A phenylalanine sits in the middle of the site we are looking at, on a helix it shares with a proline and a tryptophan, with charged residues all around. The target is an HTH arsR-type domain-containing protein from unclassified Bacillota, and our binder is a 65-residue miniprotein with two helices joined by a loop.

Here is the target: MELEPWEYFAFRLLGNPARFQMLRALKQTPMTSREMAKNLELHLGAVSRDVSNMQDAGLLNIEFYNGCRRYSVNEQSLQILARHILDLCQESGET

And here is the starting binder: SLSYEEMSRIMLRPWRRAVRRKKRRRLQRQQQGQEEDDEEAGGANPDQLEAEAILDRYEREERAR

Predicted complex (target, then binder):
Amino acid sequence: MELEPWEYFAFRLLGNPARFQMLRALKQTPMTSREMAKNLELHLGAVSRDVSNMQDAGLLNIEFYNGCRRYSVNEQSLQILARHILDLCQESGET
Amino acid sequence: SLSYEEMSRIMLRPWRRAVRRKKRRRLQRQQQGQEEDDEEAGGANPDQLEAEAILDRYEREERAR
Repeated sequence: MELEPWEYFAFRLLGNPARFQMLRALKQTPMTSREMAKNLELHLGAVSRDVSNMQDAGLLNIEFYNGCRRYSVNEQSLQILARHILDLCQESGET
Repeated sequence: SLSYEEMSRIMLRPWRRAVRRKKRRRLQRQQQGQEEDDEEAGGANPDQLEAEAILDRYEREERAR
């Protein structure tokens, strides 16, 4: 099955160690970009760009309260990407 | 709930809109004579340029159908 354009872009984003670390951290608790940069010891500018791209690709949700933007993982989108990999495993499933 | 295929198709429009919005803002900055002395983003964002390339290829193939 062909990837949708956004899925292809999302896979490209995931192939980065820092971005994957951000997803792991966000899986534990929603965070702001500043919190992620501090906790992961990453440059805030790079974190901000990465989360913006991941949010565009649908990998993150945004929560607003007290004027703060907090990011959380969009598990449904990750499951869509994972399904493509699993489907590949089943594609020629002659046993 | 929606199938994986339906959920995947739903994501195309918002992603495309976001890619196009960021492209327009980048090009507007260039047209206004700002030469990317970007202390903010450091010039061209490689991931954004790649997203634009992916979208351009997709739209080109759609027109050929």

Every structure and effect I describe is computed rather than measured, so real binding may differ.

At the outset, the binder's first helix lays Met11, Leu12 and Trp15 against the target's Pro5, Trp6 and Phe9. Its second helix approaches that patch with Ala51, Ile54 and Tyr58. Each variant is built on the current lead and compared with it.

We begin with Y4I and K22P, both in the first helix. Binder Tyr4 rests against target Ile80 and Arg83, while Lys22 hydrogen-bonds to target Ser52 and forms a salt bridge with Asp56. In the prediction, the pair appears to impair binding, and we leave it behind. The binder no longer has a reliable placement. Proline may disrupt the helix as well as removing the charge, but we cannot separate the two mutations.

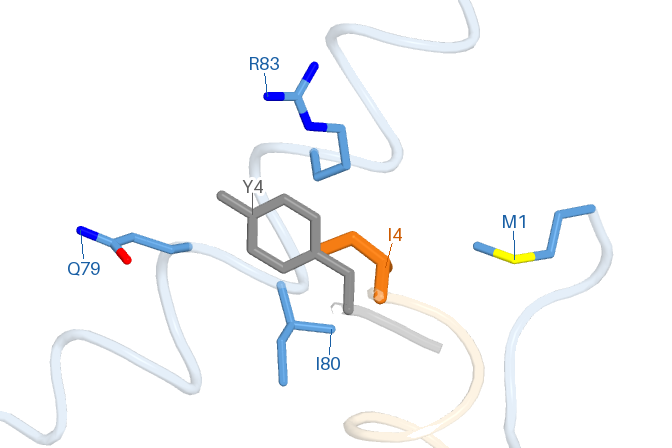
Y4I is shown near target Ile80 and Arg83, with the old side chain gray, the new one orange and target residues blue. Throughout, dashed lines are the polar contacts of just the one model drawn; a bond that most other predictions lack is treated as absent in the text.

Now take D38F, at a binder loop position with no lasting target contact. The thing to know about D38F is that it is predicted to leave the interaction about the same, so the lead stands. Binder Asp47 picks up target Leu13, but the phenylalanine itself finds no steady partner.

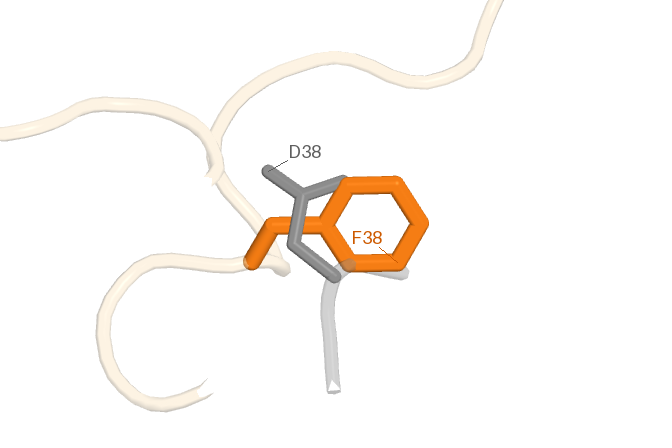
D38F is shown with the old binder laid onto the new pose and no target residue close enough to draw.

E5I replaces a first-helix glutamate that touches target Met1. According to the structural model, E5I leaves binding essentially unaffected, and it is not kept. Isoleucine lets go of Met1 while a little packing appears elsewhere, suggesting that this contact is dispensable.

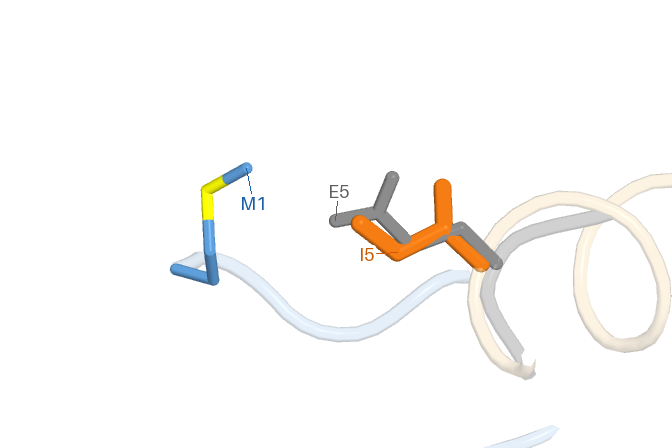
E5I is shown with target Met1.

In the second helix, A51R changes an alanine lying against target Phe9. Taken alone, this variant may well bind less tightly than the current lead, the prediction says, so alanine stays. No dependable bound arrangement emerges. A long, charged side chain probably fits poorly where a methyl group meets an aromatic ring.

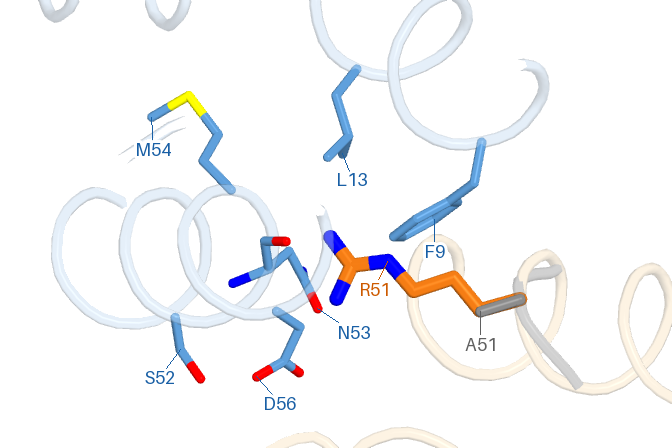
A51R is laid onto the earlier design's pose, near target Phe9, Leu13, Asn53 and Asp56.

Next come Y4D and M11P, replacing the tyrosine beside target Ile80 and Arg83 and the methionine on target Trp6. Together they appear to impair predicted binding, and the pair is dropped. The docking is too uncertain to read contacts from, though a mid-helix proline, which lacks a backbone hydrogen-bond donor, is a plausible cause.

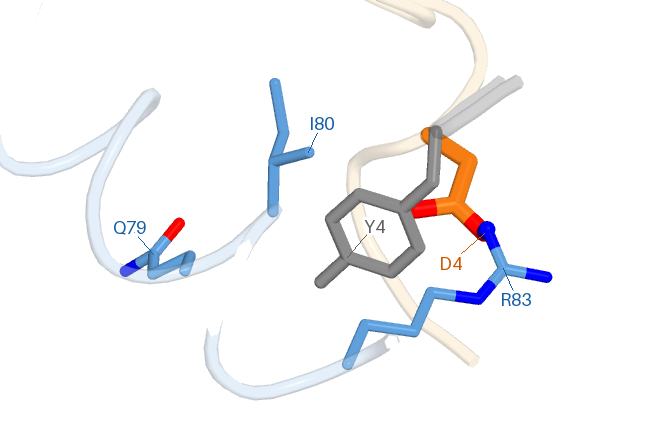
Y4D is shown with target Gln79, Ile80 and Arg83.

R21M and R57F remove an arginine from each binder helix. Arg21 has no stable target partner, and Arg57 only grazes target Tyr8. The thing to know about this pair is that it weakens the modelled interaction, so both arginines remain. The variant cannot be placed with confidence, and those sparse original contacts do not explain why.

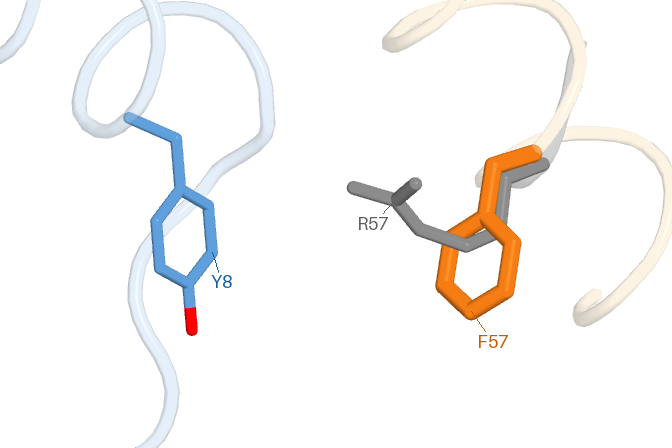
R57F is shown with target Tyr8.

What about Y4D by itself, again replacing the ring against target Ile80 and Arg83? According to the structural model, Y4D increases binding, and this becomes the current lead. Aspartate still touches Ile80 and adds a salt bridge to Arg83, while binder Asp47 gains one to target Arg12. Charge pairing seems to suit this spot, which points to M11P as the trouble in the earlier pair.

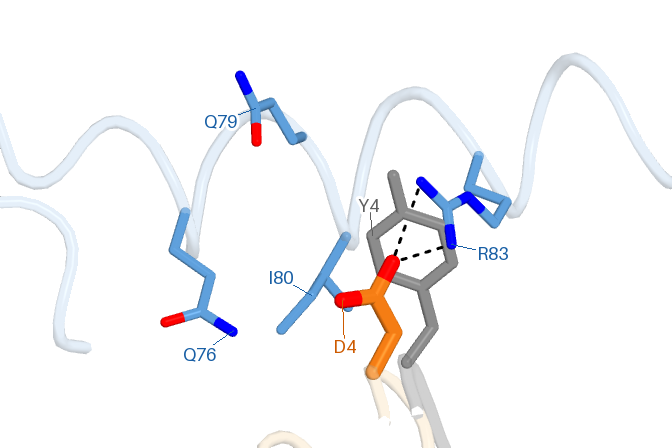
Y4D is shown with target Gln76, Gln79, Ile80 and Arg83.

K22R exchanges the binder lysine that reaches target Ser52 and Asp56. Taken alone, this variant is expected to bind less tightly than the current lead, and we keep lysine. Arginine holds both partners and adds target Asn53, but binder Trp15 loses its contact with Asp56. Perhaps the bulkier group disturbs neighbouring packing.

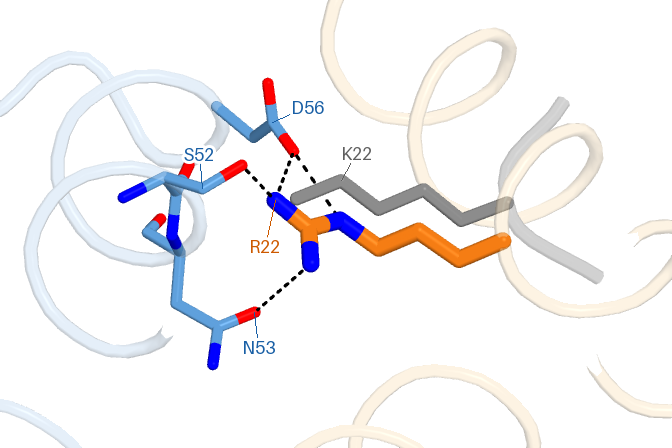
K22R is shown with target Ser52, Asn53 and Asp56.

D38F returns, now alongside Asp4, with the loop aspartate still lacking a steady partner. It appears to have no real effect on computed binding, and the lead is unchanged. Once again, the ring settles on nothing in the target.

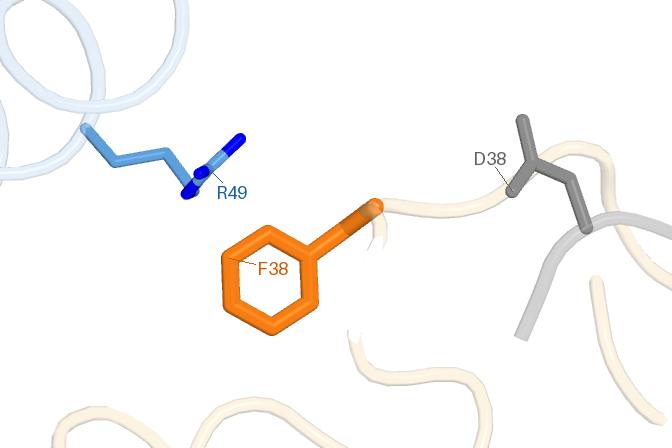
D38F is shown near target Arg49, with the old binder laid onto the new pose.

W15F takes us to the centre, where binder Trp15 covers target Pro5, Trp6, Phe9 and Asp56. The thing to know about W15F is that it strengthens the predicted interaction, so we carry it forward. Phenylalanine keeps the nonpolar partners without touching Asp56 here, and binder Ser8 gains contact with target Ile80. The smaller ring may let the helix seat more comfortably.

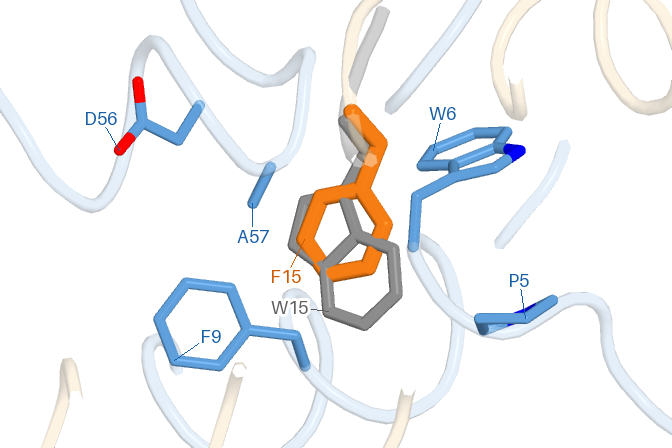
W15F is shown with target Pro5, Trp6, Phe9 and Asp56.

E50A shortens a second-helix glutamate that lies against target Arg12 and forms a salt bridge with it. According to the structural model, E50A increases binding, and it joins the lead. Alanine keeps the packing without the bridge, and binder Glu39 gains a backbone hydrogen bond with target Arg49. Alanine favors helices, and the bridge may have been redundant, since binder Asp47 can pair with the same arginine.

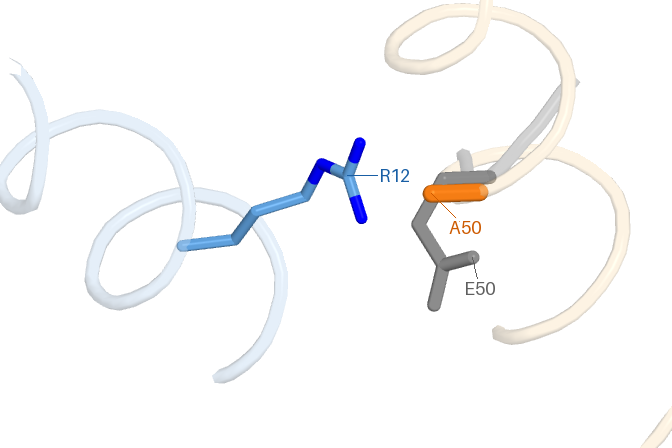
E50A is shown with target Arg12.

On this background we revisit K22R, with lysine still engaging target Ser52 and Asp56. The variant may well bind less tightly than the current lead, going by the prediction, and is set aside. Arginine retains both partners and binder Asp47 gains target Phe9, but the new bond from Glu39 to target Arg49 disappears. Shape, as well as charge, seems to matter here.

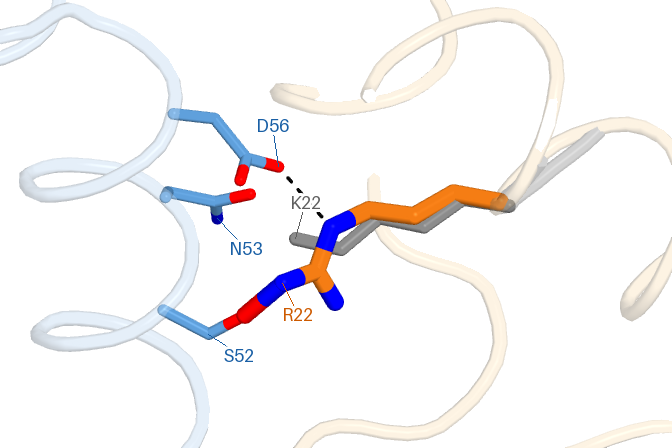
K22R is shown beside target Ser52, Asn53 and Asp56.

F15V and A51L change both helices at once. Binder Phe15 covers target Pro5, Trp6 and Phe9, and Ala51 also meets Phe9. The pair appears to impair predicted binding severely, and neither is kept. No convincing complex forms. Valine may leave a hollow and leucine may crowd the target's ring, but either could dominate.

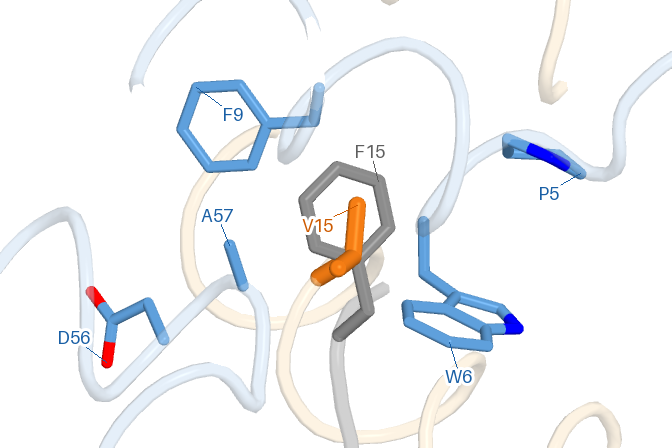
F15V is shown with target Pro5, Trp6, Phe9 and Asp56.

Now consider L12R with D38F. Binder Leu12 touches target Pro5, while Asp38 remains unengaged. The thing to know about this combination is that it strengthens the computed interaction, and both mutations enter the lead. The new arginine forms a salt bridge with target Glu4, and binder Asp47 gains contact with target Phe9. Phe38 still has no steady partner and made little difference alone, so the arginine is the likelier contributor.

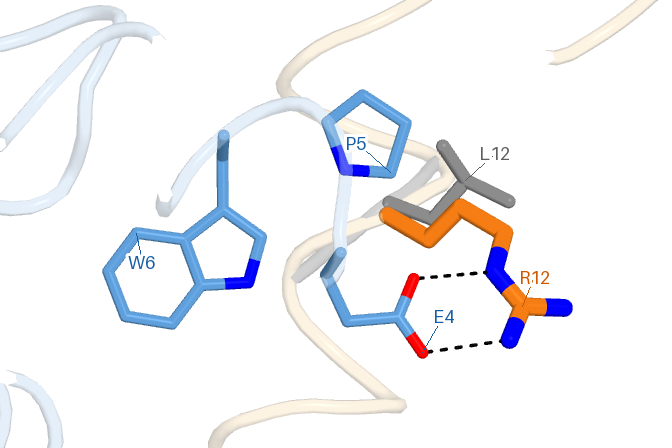
L12R is shown with target Glu4, Pro5 and Trp6.

S8Q comes with E39I. Ser8, in the binder's first helix, hydrogen-bonds with target Trp6 and Glu7, and loop residue Glu39 now pairs with target Arg49. Taken together, these mutations are predicted to loosen binding relative to the current lead, and we pass over them. Glutamine preserves the hydrogen bonds and adds packing, whereas isoleucine loses the salt bridge. That loss could be responsible, though neither mutation is tested alone.

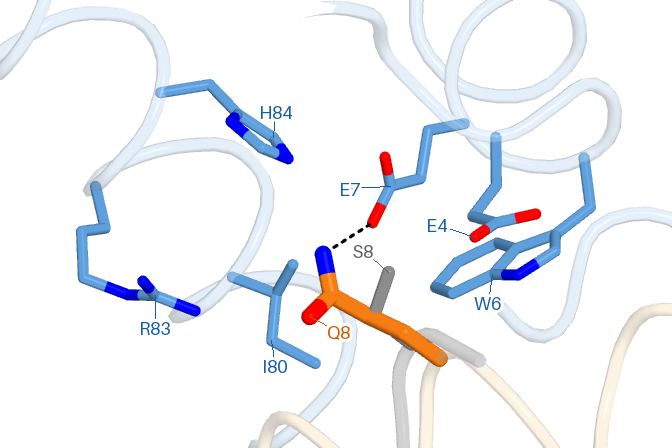
S8Q is shown with target Trp6, Glu7 and Ile80.

M11I puts a branched side chain where the binder's methionine meets target Trp6. According to the structural model, binding is about unchanged, so methionine stays. Isoleucine touches Trp6 and target Gly58, but binder Ser8 loses its hydrogen bonds and Asp47 loses target Leu13. The gains and losses may cancel.

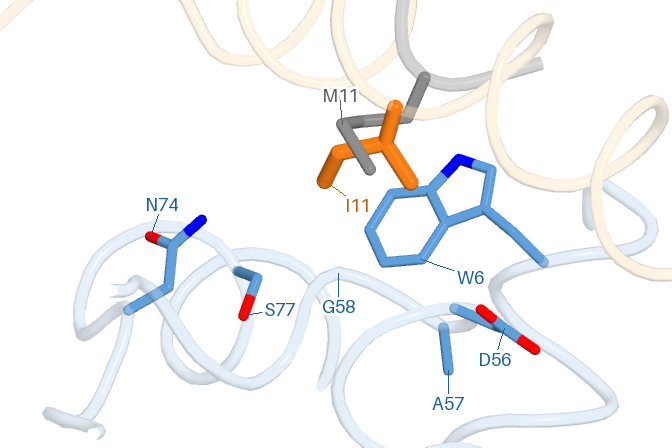
M11I is shown with target Trp6 and Gly58.

D47E lengthens a second-helix aspartate that touches target Phe9 and Leu13, bridges to Arg12 and Arg19, and sits near the target's like-charged Asp50. Taken alone, this variant may well bind as tightly as the current lead in the prediction, and it is not adopted. Glutamate keeps the packing and both bridges, and no longer sitting close to Asp50 brings no evident benefit.

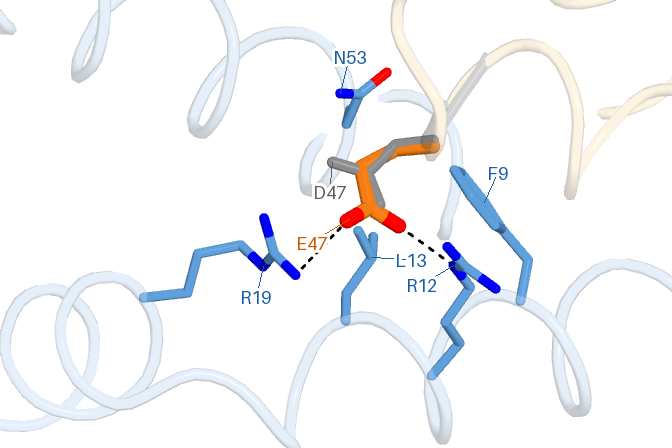
D47E is shown with target Phe9, Arg12, Leu13 and Arg19.

The best design therefore carries Y4D, L12R, W15F, D38F and E50A. It is predicted to bind far better than the start, with a confidently modelled interface.

Here is its sequence: SLSDEEMSRIMRRPFRRAVRRKKRRRLQRQQQGQEEDFEEAGGANPDQLAAEAILDRYEREERAR

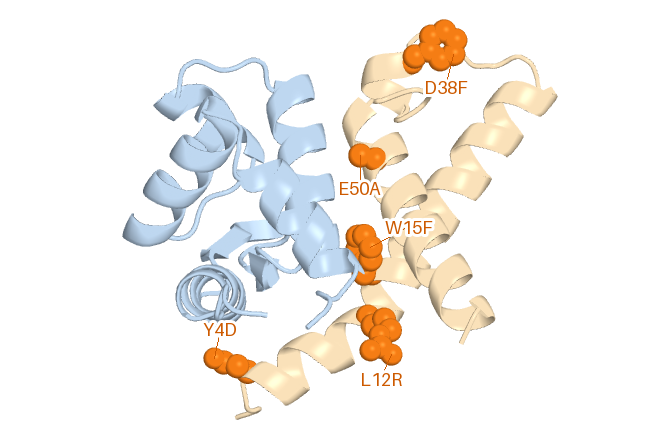
The whole complex shows the target in pale blue and the binder in pale orange, with side chains changed from the start as orange spheres.

So what does this target want? The predictions favor a closely fitted nonpolar centre over its Pro5, Trp6 and Phe9. On the binder, that means phenylalanine at 15, methionine or isoleucine at 11, and a small alanine at 51, with Ile54 and Tyr58 alongside.

Around that centre, they favor complementary charges: binder Asp4 for target Arg83, probably binder Arg12 for target Glu4, binder Lys22 for target Asp56, and an acidic loop for target Arg49. Either acid at binder position 47 serves target Arg12 and Arg19, while alanine is preferred to glutamate at 50.

They disfavor arginine at binder positions 22 and 51. Less certainly, because these mutations came in pairs, they argue against prolines in the first helix, valine at 15 with leucine at 51, and trading both Arg21 and Arg57 for nonpolar residues.